The target is carbonic anhydrase from Methylobacterium symbioticum: MGGLAGCLLCAGTRSFAAEEHHWSYAGATGPDHWGDGDPQALACRAGTEQSPIDIRTTTRASLPRLNLAWKPVAGDVVNNGHTIEVTTPGAGGMDVGGMHYDLVQVHFHAPSEHRIDGRAFPMEAHFVHRHGPSGALGVLGVFLAEGRPNLAFAQVMAAMPERSGGRAPLPAPLALEGLVPASRRYWSYEGSLTTPPCSEIVDWRVCVDPVEVAAADIARFTALYPMNARPIQQANRRFVLVSE

The starting binder is a nanobody, numbered sequentially along its chain: QVQLQESGGGLVQAGGSLRLSCAASGRKFSNYDMGWFRQAPGKEREFVAAISSFGGSTKYVDSVKGRFTISRDNSKNTVYLEMNSLKPEDTAVYYCGAMISLGSISDEVDQFFYWGQGTQVTVSS

Predicted complex (target, then binder):
Amino acid sequence: MGGLAGCLLCAGTRSFAAEEHHWSYAGATGPDHWGDGDPQALACRAGTEQSPIDIRTTTRASLPRLNLAWKPVAGDVVNNGHTIEVTTPGAGGMDVGGMHYDLVQVHFHAPSEHRIDGRAFPMEAHFVHRHGPSGALGVLGVFLAEGRPNLAFAQVMAAMPERSGGRAPLPAPLALEGLVPASRRYWSYEGSLTTPPCSEIVDWRVCVDPVEVAAADIARFTALYPMNARPIQQANRRFVLVSE
Amino acid sequence: QVQLQESGGGLVQAGGSLRLSCAASGRKFSNYDMGWFRQAPGKEREFVAAISSFGGSTKYVDSVKGRFTISRDNSKNTVYLEMNSLKPEDTAVYYCGAMISLGSISDEVDQFFYWGQGTQVTVSS
Repeated sequence: MGGLAGCLLCAGTRSFAAEEHHWSYAGATGPDHWGDGDPQALACRAGTEQSPIDIRTTTRASLPRLNLAWKPVAGDVVNNGHTIEVTTPGAGGMDVGGMHYDLVQVHFHAPSEHRIDGRAFPMEAHFVHRHGPSGALGVLGVFLAEGRPNLAFAQVMAAMPERSGGRAPLPAPLALEGLVPASRRYWSYEGSLTTPPCSEIVDWRVCVDPVEVAAADIARFTALYPMNARPIQQANRRFVLVSE
Repeated sequence: QVQLQESGGGLVQAGGSLRLSCAASGRKFSNYDMGWFRQAPGKEREFVAAISSFGGSTKYVDSVKGRFTISRDNSKNTVYLEMNSLKPEDTAVYYCGAMISLGSISDEVDQFFYWGQGTQVTVSS
């Protein structure tokens, strides 16, 4: 449709379904521009509870335990053009503070999106959950550090499609609990999705301890996504709580 | 909370057209990807089309590509399904669904949290 002669004909062929908006991590469609000119993504530019943040000053609190009740995942690994995502149909959820959150998907960023006193980890995993009745999101974040091989991460990296839009089944049920530290200590704060539309609907819980993964598996991810992390956002007046 | 109400269903001859509408109530329509699903008697609810809250991205099941068009008007909190070249196998109850946008459009029924009551589409031969 090359602009349909590039004039008033283009105006006569406007279709909401024919055009994709692209966002990315660099350049004219990168994070600095996610909120430009689109009312649906205004929070990306003007939100005051945005994520990720640099976790620096924290307040000790008596926080609920993270009770993970994930089932082995029989889903797909998807290259969605922005990250590698694991789908989690029927894979259970987590219970925190009397609320039940169903697991929706798991995806990855390199480098980590959250920082600790300015330091980033090689990667960060996001376990996205939803509270069915309210639609609120609970995202569990886990830092991935270079070290011992991790079976669960290795399985995802081995199965991931190299092309954007690709989808491949997991060859065997995936035990996601291997991607979470044995310690359930976490930082807790209210924040946002780290991608457009940057909605401020996320109860963030970030594990204090990292999980080790093999350097070769990090390299597999970064060969496809050398950098897919949103820059640090202002913490503003938010409290970041840490479990004792 | 998002409440959804479909309209525009009815009886149409094969080869005909219908336009379904789904009105959403709630202050955060822009936070939601919207989808159309359908359920024929004795079958499970199946994906038809979805449209992102941001970027205008769309996805269709193969059997409707080129015949159906999903669109949304955020100023009216409404999503549409333009259905052309209808076939008897398109007969179903059509449901509008909503899910929180997570940066990528989904065709998976389990990711849609809010549903309308459905509108019947019947295509006679």

All structures here are computed, and every effect on binding is a prediction from the modelled interface rather than a measurement.

The first variant combines G55S in CDR2 with D110N in CDR3, and its interaction with the target is predicted to benefit greatly. S55 keeps the backbone hydrogen bond that glycine makes with target H21. Position 110 gives up a backbone hydrogen bond to target R130 and settles against target P89, where a neutral amide may be easier to bury than a carboxylate. Binder G103 and F113 also gain contacts, with target P196 and V104 respectively. The credit cannot be divided, and the pair becomes the incumbent.

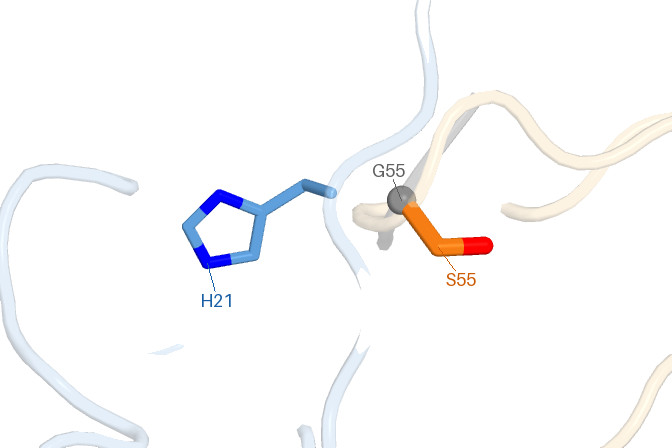
G55S beside target H21, with the old side chain in gray, the new one in orange and target residues in blue. Here and below, any dashes link polar atoms that lie close in one sampled model; the text follows the consensus of the predictions, so the two can differ.

With Q111L and F113W in CDR3, predicted binding falls far below the incumbent's. Binder Q111 hydrogen-bonds to target E85 and the backbone of target V104, whereas leucine can only lean against V104. W113 touches target V104 and R130 just as phenylalanine does. The lost polar bonds are a plausible cause, though the larger ring may contribute. Neither replacement is kept.

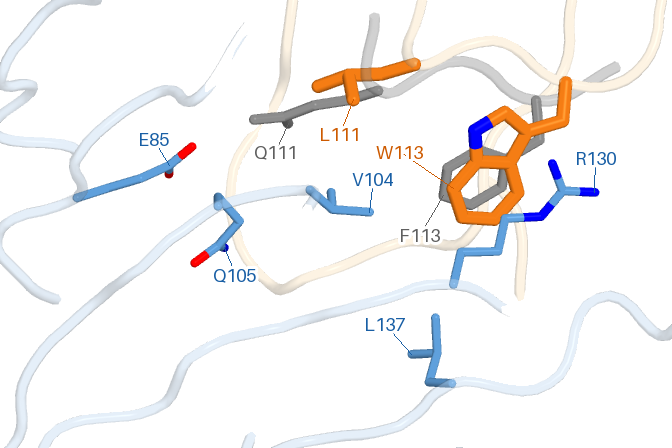
Q111L and F113W among target E85, V104, Q105, R130 and L137.

The CDR2 pair S53T and S57N seems not to matter for predicted binding. Serine and threonine at 53 both graze target Q40, and position 57 trades a faint contact with target E20 for one with H21. Such peripheral contacts probably leave conservative replacements little to change. The incumbent stays.

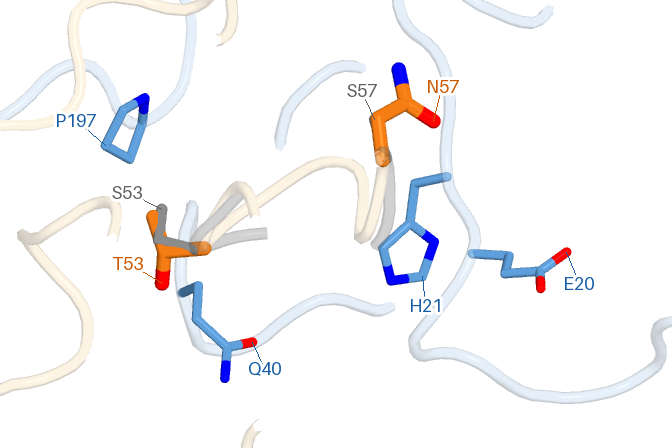
S53T and S57N near target E20, H21, Q40 and P197.

S55G with S101P in CDR3 is modelled as an affinity-neutral change. G55 loses the backbone bond to target H21, while P101 rests on target P197 as serine does. That glycine can return without evident cost suggests D110N mattered more in the first variant, although the proline clouds the comparison. The pair is set aside.

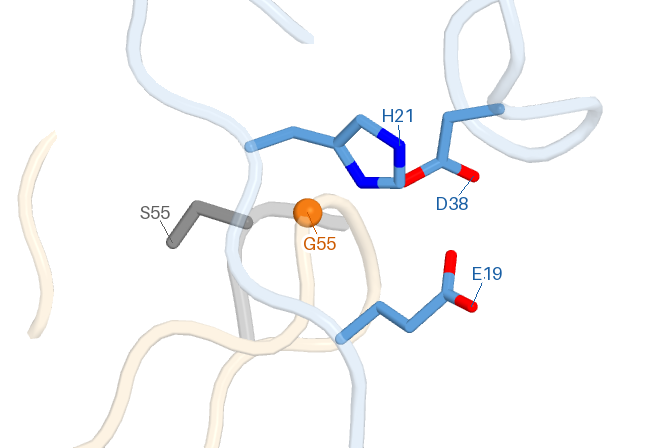
S55G near target E19, H21 and D38.

Next come S53D and S55L, and predicted affinity improves. D53 sits against target Q40, which serine only brushes. L55 gives up the bond to target H21, but lays its side chain on H22 and hydrogen-bonds through its backbone to target D38. Binder N31 also bonds to target S199. A closer fit of CDR2 may explain the gain, and both replacements enter the incumbent.

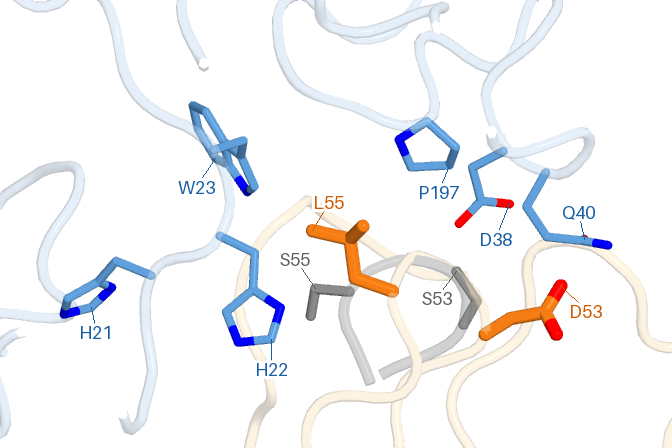
S53D and S55L with target H21, H22, W23, D38, Q40 and P197.

Once Q111G and Y114W are introduced in CDR3, binding is expected to decrease. Glycine loses the bonds to target E85 and V104 and hardly reaches the surface. W114 lies against target G135 and lacks the hydrogen bond that tyrosine makes to target R130. Binder N110 picks up bonds to target T88 and L103, but these apparently do not compensate. The incumbent stands.

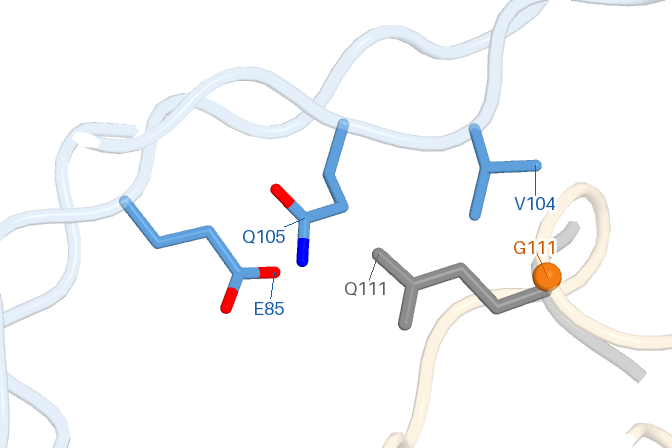
Q111G beside target E85, V104 and Q105.

With F54Y in CDR2 and N110F, the interaction is predicted to suffer. Y54 keeps phenylalanine's place among target W23, D38, A41 and P196, and adds a hydrogen bond to the backbone of target G35. F110 spreads beyond target P89 onto T88 and V104. The only contact lost is between binder L55 and target D38, so the contacts explain the decline poorly. Both replacements are dropped.

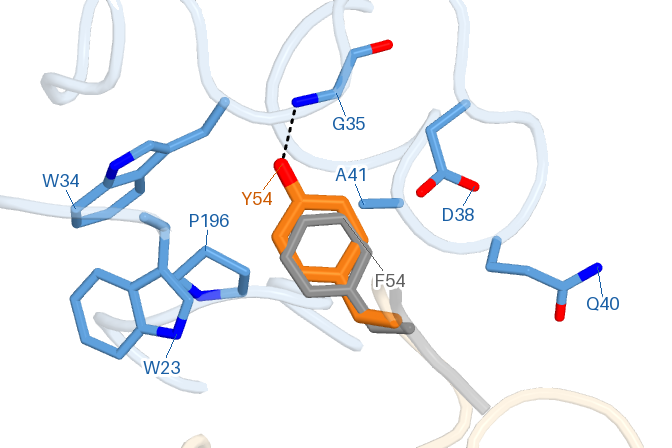
F54Y among target W23, W34, G35, D38, Q40, A41 and P196.

Pairing S104T in CDR3 with N110F gives modelled binding that trails the incumbent's by a wide margin. T104 touches target N80 and H82 but loses serine's hydrogen bond to H82. F110 covers target T87, T88, P89 and V104, while binder Q111, F113 and Y114 lose their contacts with target E85, V104 and R130, respectively. The bulky ring may be displacing its neighbors, though it is never tested alone. The pair is discarded.

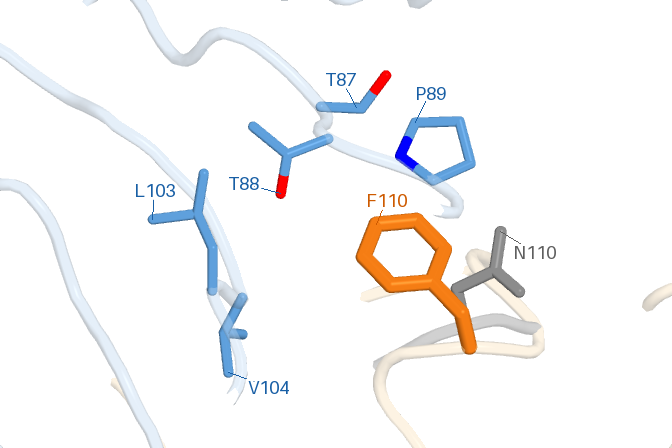
N110F against target T87, T88, P89, L103 and V104.

F54T with I100V in CDR3 seems to hurt predicted binding. Threonine leaves the pocket formed by target W23, D38, A41 and P196 and touches P197 instead, and binder D53 and L55 lose their packing too. V100 still meets target I201, as isoleucine does. Removing the aromatic ring is the likelier cause, since CDR2 loosens around it. The incumbent is unchanged.

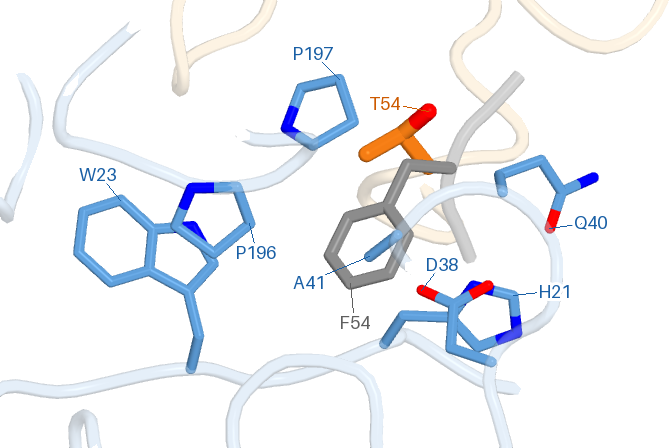
F54T with target H21, W23, D38, Q40, A41, P196 and P197.

The variant carrying L55Q and S101M is computed to reduce affinity sharply. Q55 keeps leucine's contacts and adds a hydrogen bond to the backbone of target H22, and M101 stays on target P197. Elsewhere, binder S104 loses its bond to target H82, and binder Q111 its bond to target V104. The long methionine may push CDR3 out of place, but the replacements' own contacts do not show why the drop is so large. Neither carries forward.

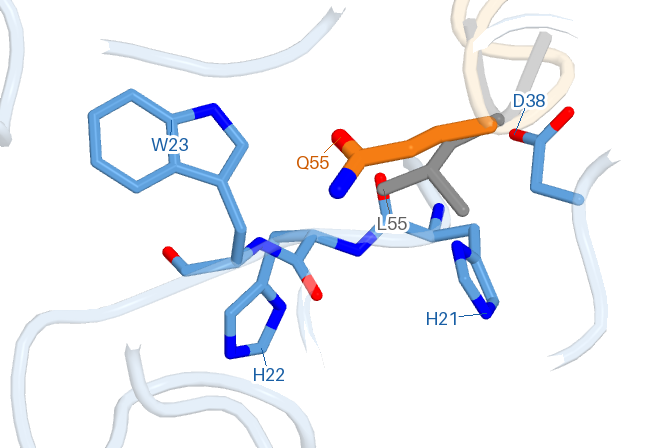
L55Q beside target H21, H22, W23 and D38.

For S104A with E108D in CDR3, predicted affinity is maintained. Alanine still touches target N80 but cannot bond to H82. D108 stays on target T87, loses the salt bridge to R167, and lies near the like charge of target E85 instead of D76. Neither that salt bridge nor the H82 bond appears essential, which also makes the latter a weak explanation for earlier declines. The incumbent is retained.

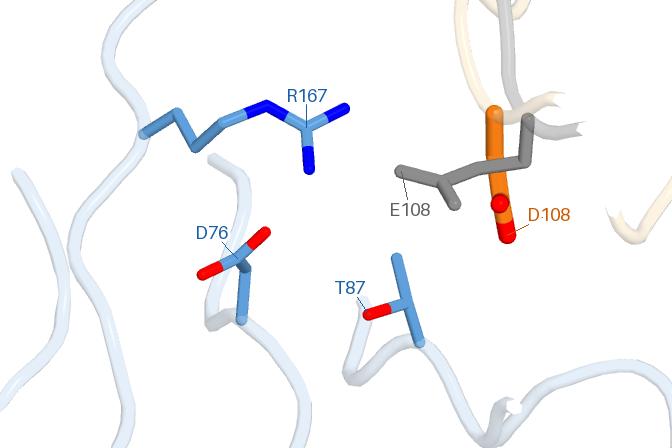
E108D near target D76, T87 and R167.

With F54Q and the CDR3 replacement G103P, binding is expected to fall steeply. The model finds no reliable placement for this variant, so its contacts cannot be read. In the incumbent, F54 fills the pocket beside target W23, and the backbone of binder G103 hydrogen-bonds to that same tryptophan. Glutamine removes the ring, while proline restricts the backbone and has no amide hydrogen. Either could be responsible, and both are rejected.

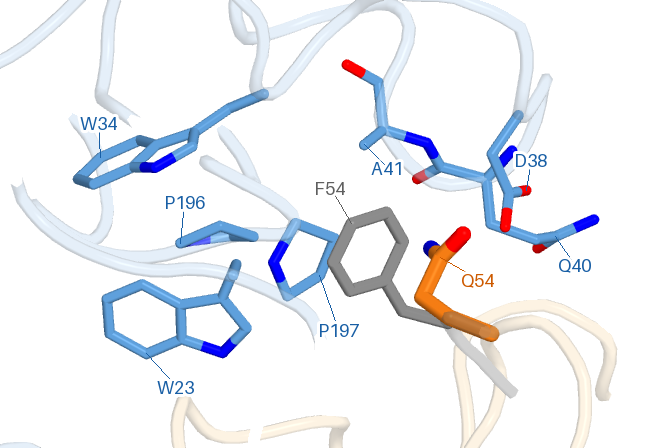
F54Q, with the variant laid onto the earlier design's pose, among target W23, W34, D38, Q40, A41, P196 and P197.

Under L55V and the CDR3 replacement D107Q, the predicted interaction is essentially unaffected. Valine only skims target H22 and loses the backbone bond to D38, and Q107 gives up aspartate's salt bridge to target R167. Both sets of contacts may be dispensable, or a gain at one position may mask a loss at the other. The incumbent remains.

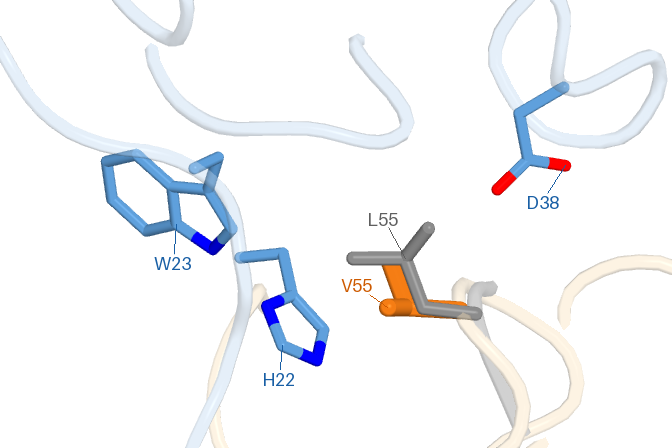
L55V near target H22, W23 and D38.

The D53S and Q111V variant is predicted to underperform the incumbent. S53 retreats to a faint contact with target Q40. V111 touches target V104 but cannot hydrogen-bond to its backbone or to E85. Leucine, glycine and valine at 111 all accompany declines, which points to the glutamine's amide, although each comes with another replacement. This pair is not adopted.

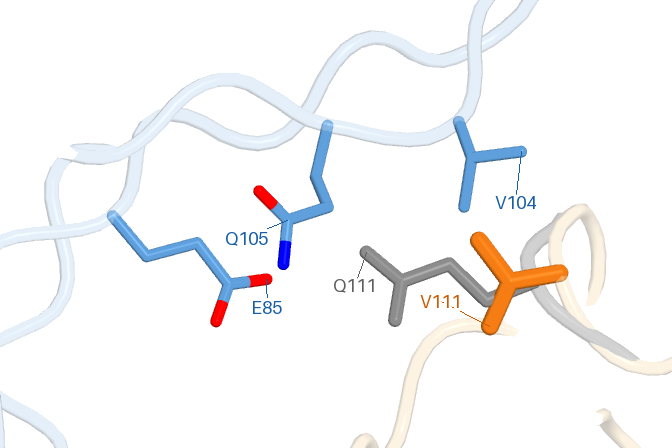
Q111V beside target E85, V104 and Q105.

S57N with D107A seems to help predicted binding. N57 just reaches target H22, where serine has no stable contact. A107 loses the salt bridge to target R167 and makes no lasting contact of its own, while binder F54 extends onto target Q40. These contacts do little to explain the gain. S57N and removal of the charge at 107 each appear earlier in a neutral variant, so neither earns the credit alone. Both are kept.

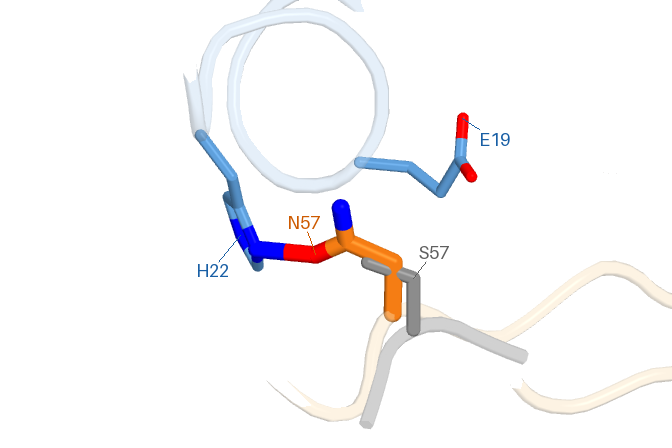
S57N near target E19 and H22.

This incumbent is the best design overall. It carries S53D, G55L, S57N, D107A and D110N, has a confidently modelled interface, and is predicted to bind far better than the start.

Its sequence is: QVQLQESGGGLVQAGGSLRLSCAASGRKFSNYDMGWFRQAPGKEREFVAAISDFLGNTKYVDSVKGRFTISRDNSKNTVYLEMNSLKPEDTAVYYCGAMISLGSISAEVNQFFYWGQGTQVTVSS

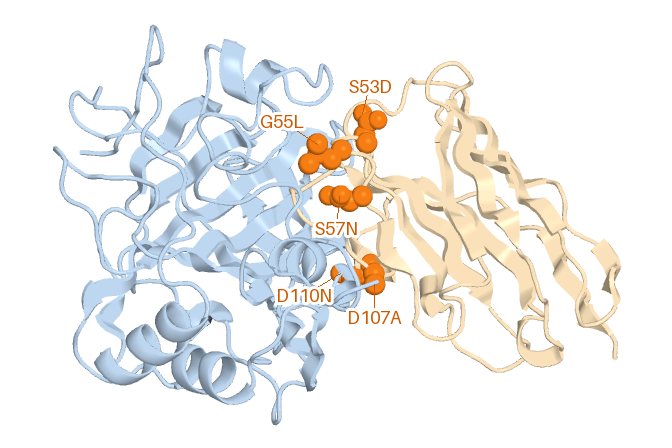
The whole final complex, with the target in pale blue, the binder in pale orange and the side chains that differ from the start as orange spheres.

The predictions favor a binder that holds this target through CDR2 and CDR3, though paired replacements make every single-position preference an inference. The clearest are phenylalanine at 54, filling the pocket around target W23, A41 and P196, and glutamine at 111, hydrogen-bonding to target E85 beside V104. Every variant that changes either is predicted to bind less well.

Around these anchors, the favored design places D53 against target Q40, L55 on target H22 and W23, and a modest, neutral asparagine at 110 on target P89. It keeps binder I100 on target L137 and I201, G103 bonded to target W23, and F113 on target V104 and R130. Serine suits binder positions 101 and 104, with proline and alanine respectively appearing tolerated. Positions 55 and 57 allow some variety, and neither 107 nor 108 seems to need a salt bridge to target R167.

The predictions argue against losing the ring at 54 or the amide at 111, and against an aromatic side chain at 110. They also counsel caution with proline at 103 and methionine at 101. Extra contacts at a replaced residue are a poor guide on this target, since several variants gain them while neighboring contacts give way and predicted binding falls.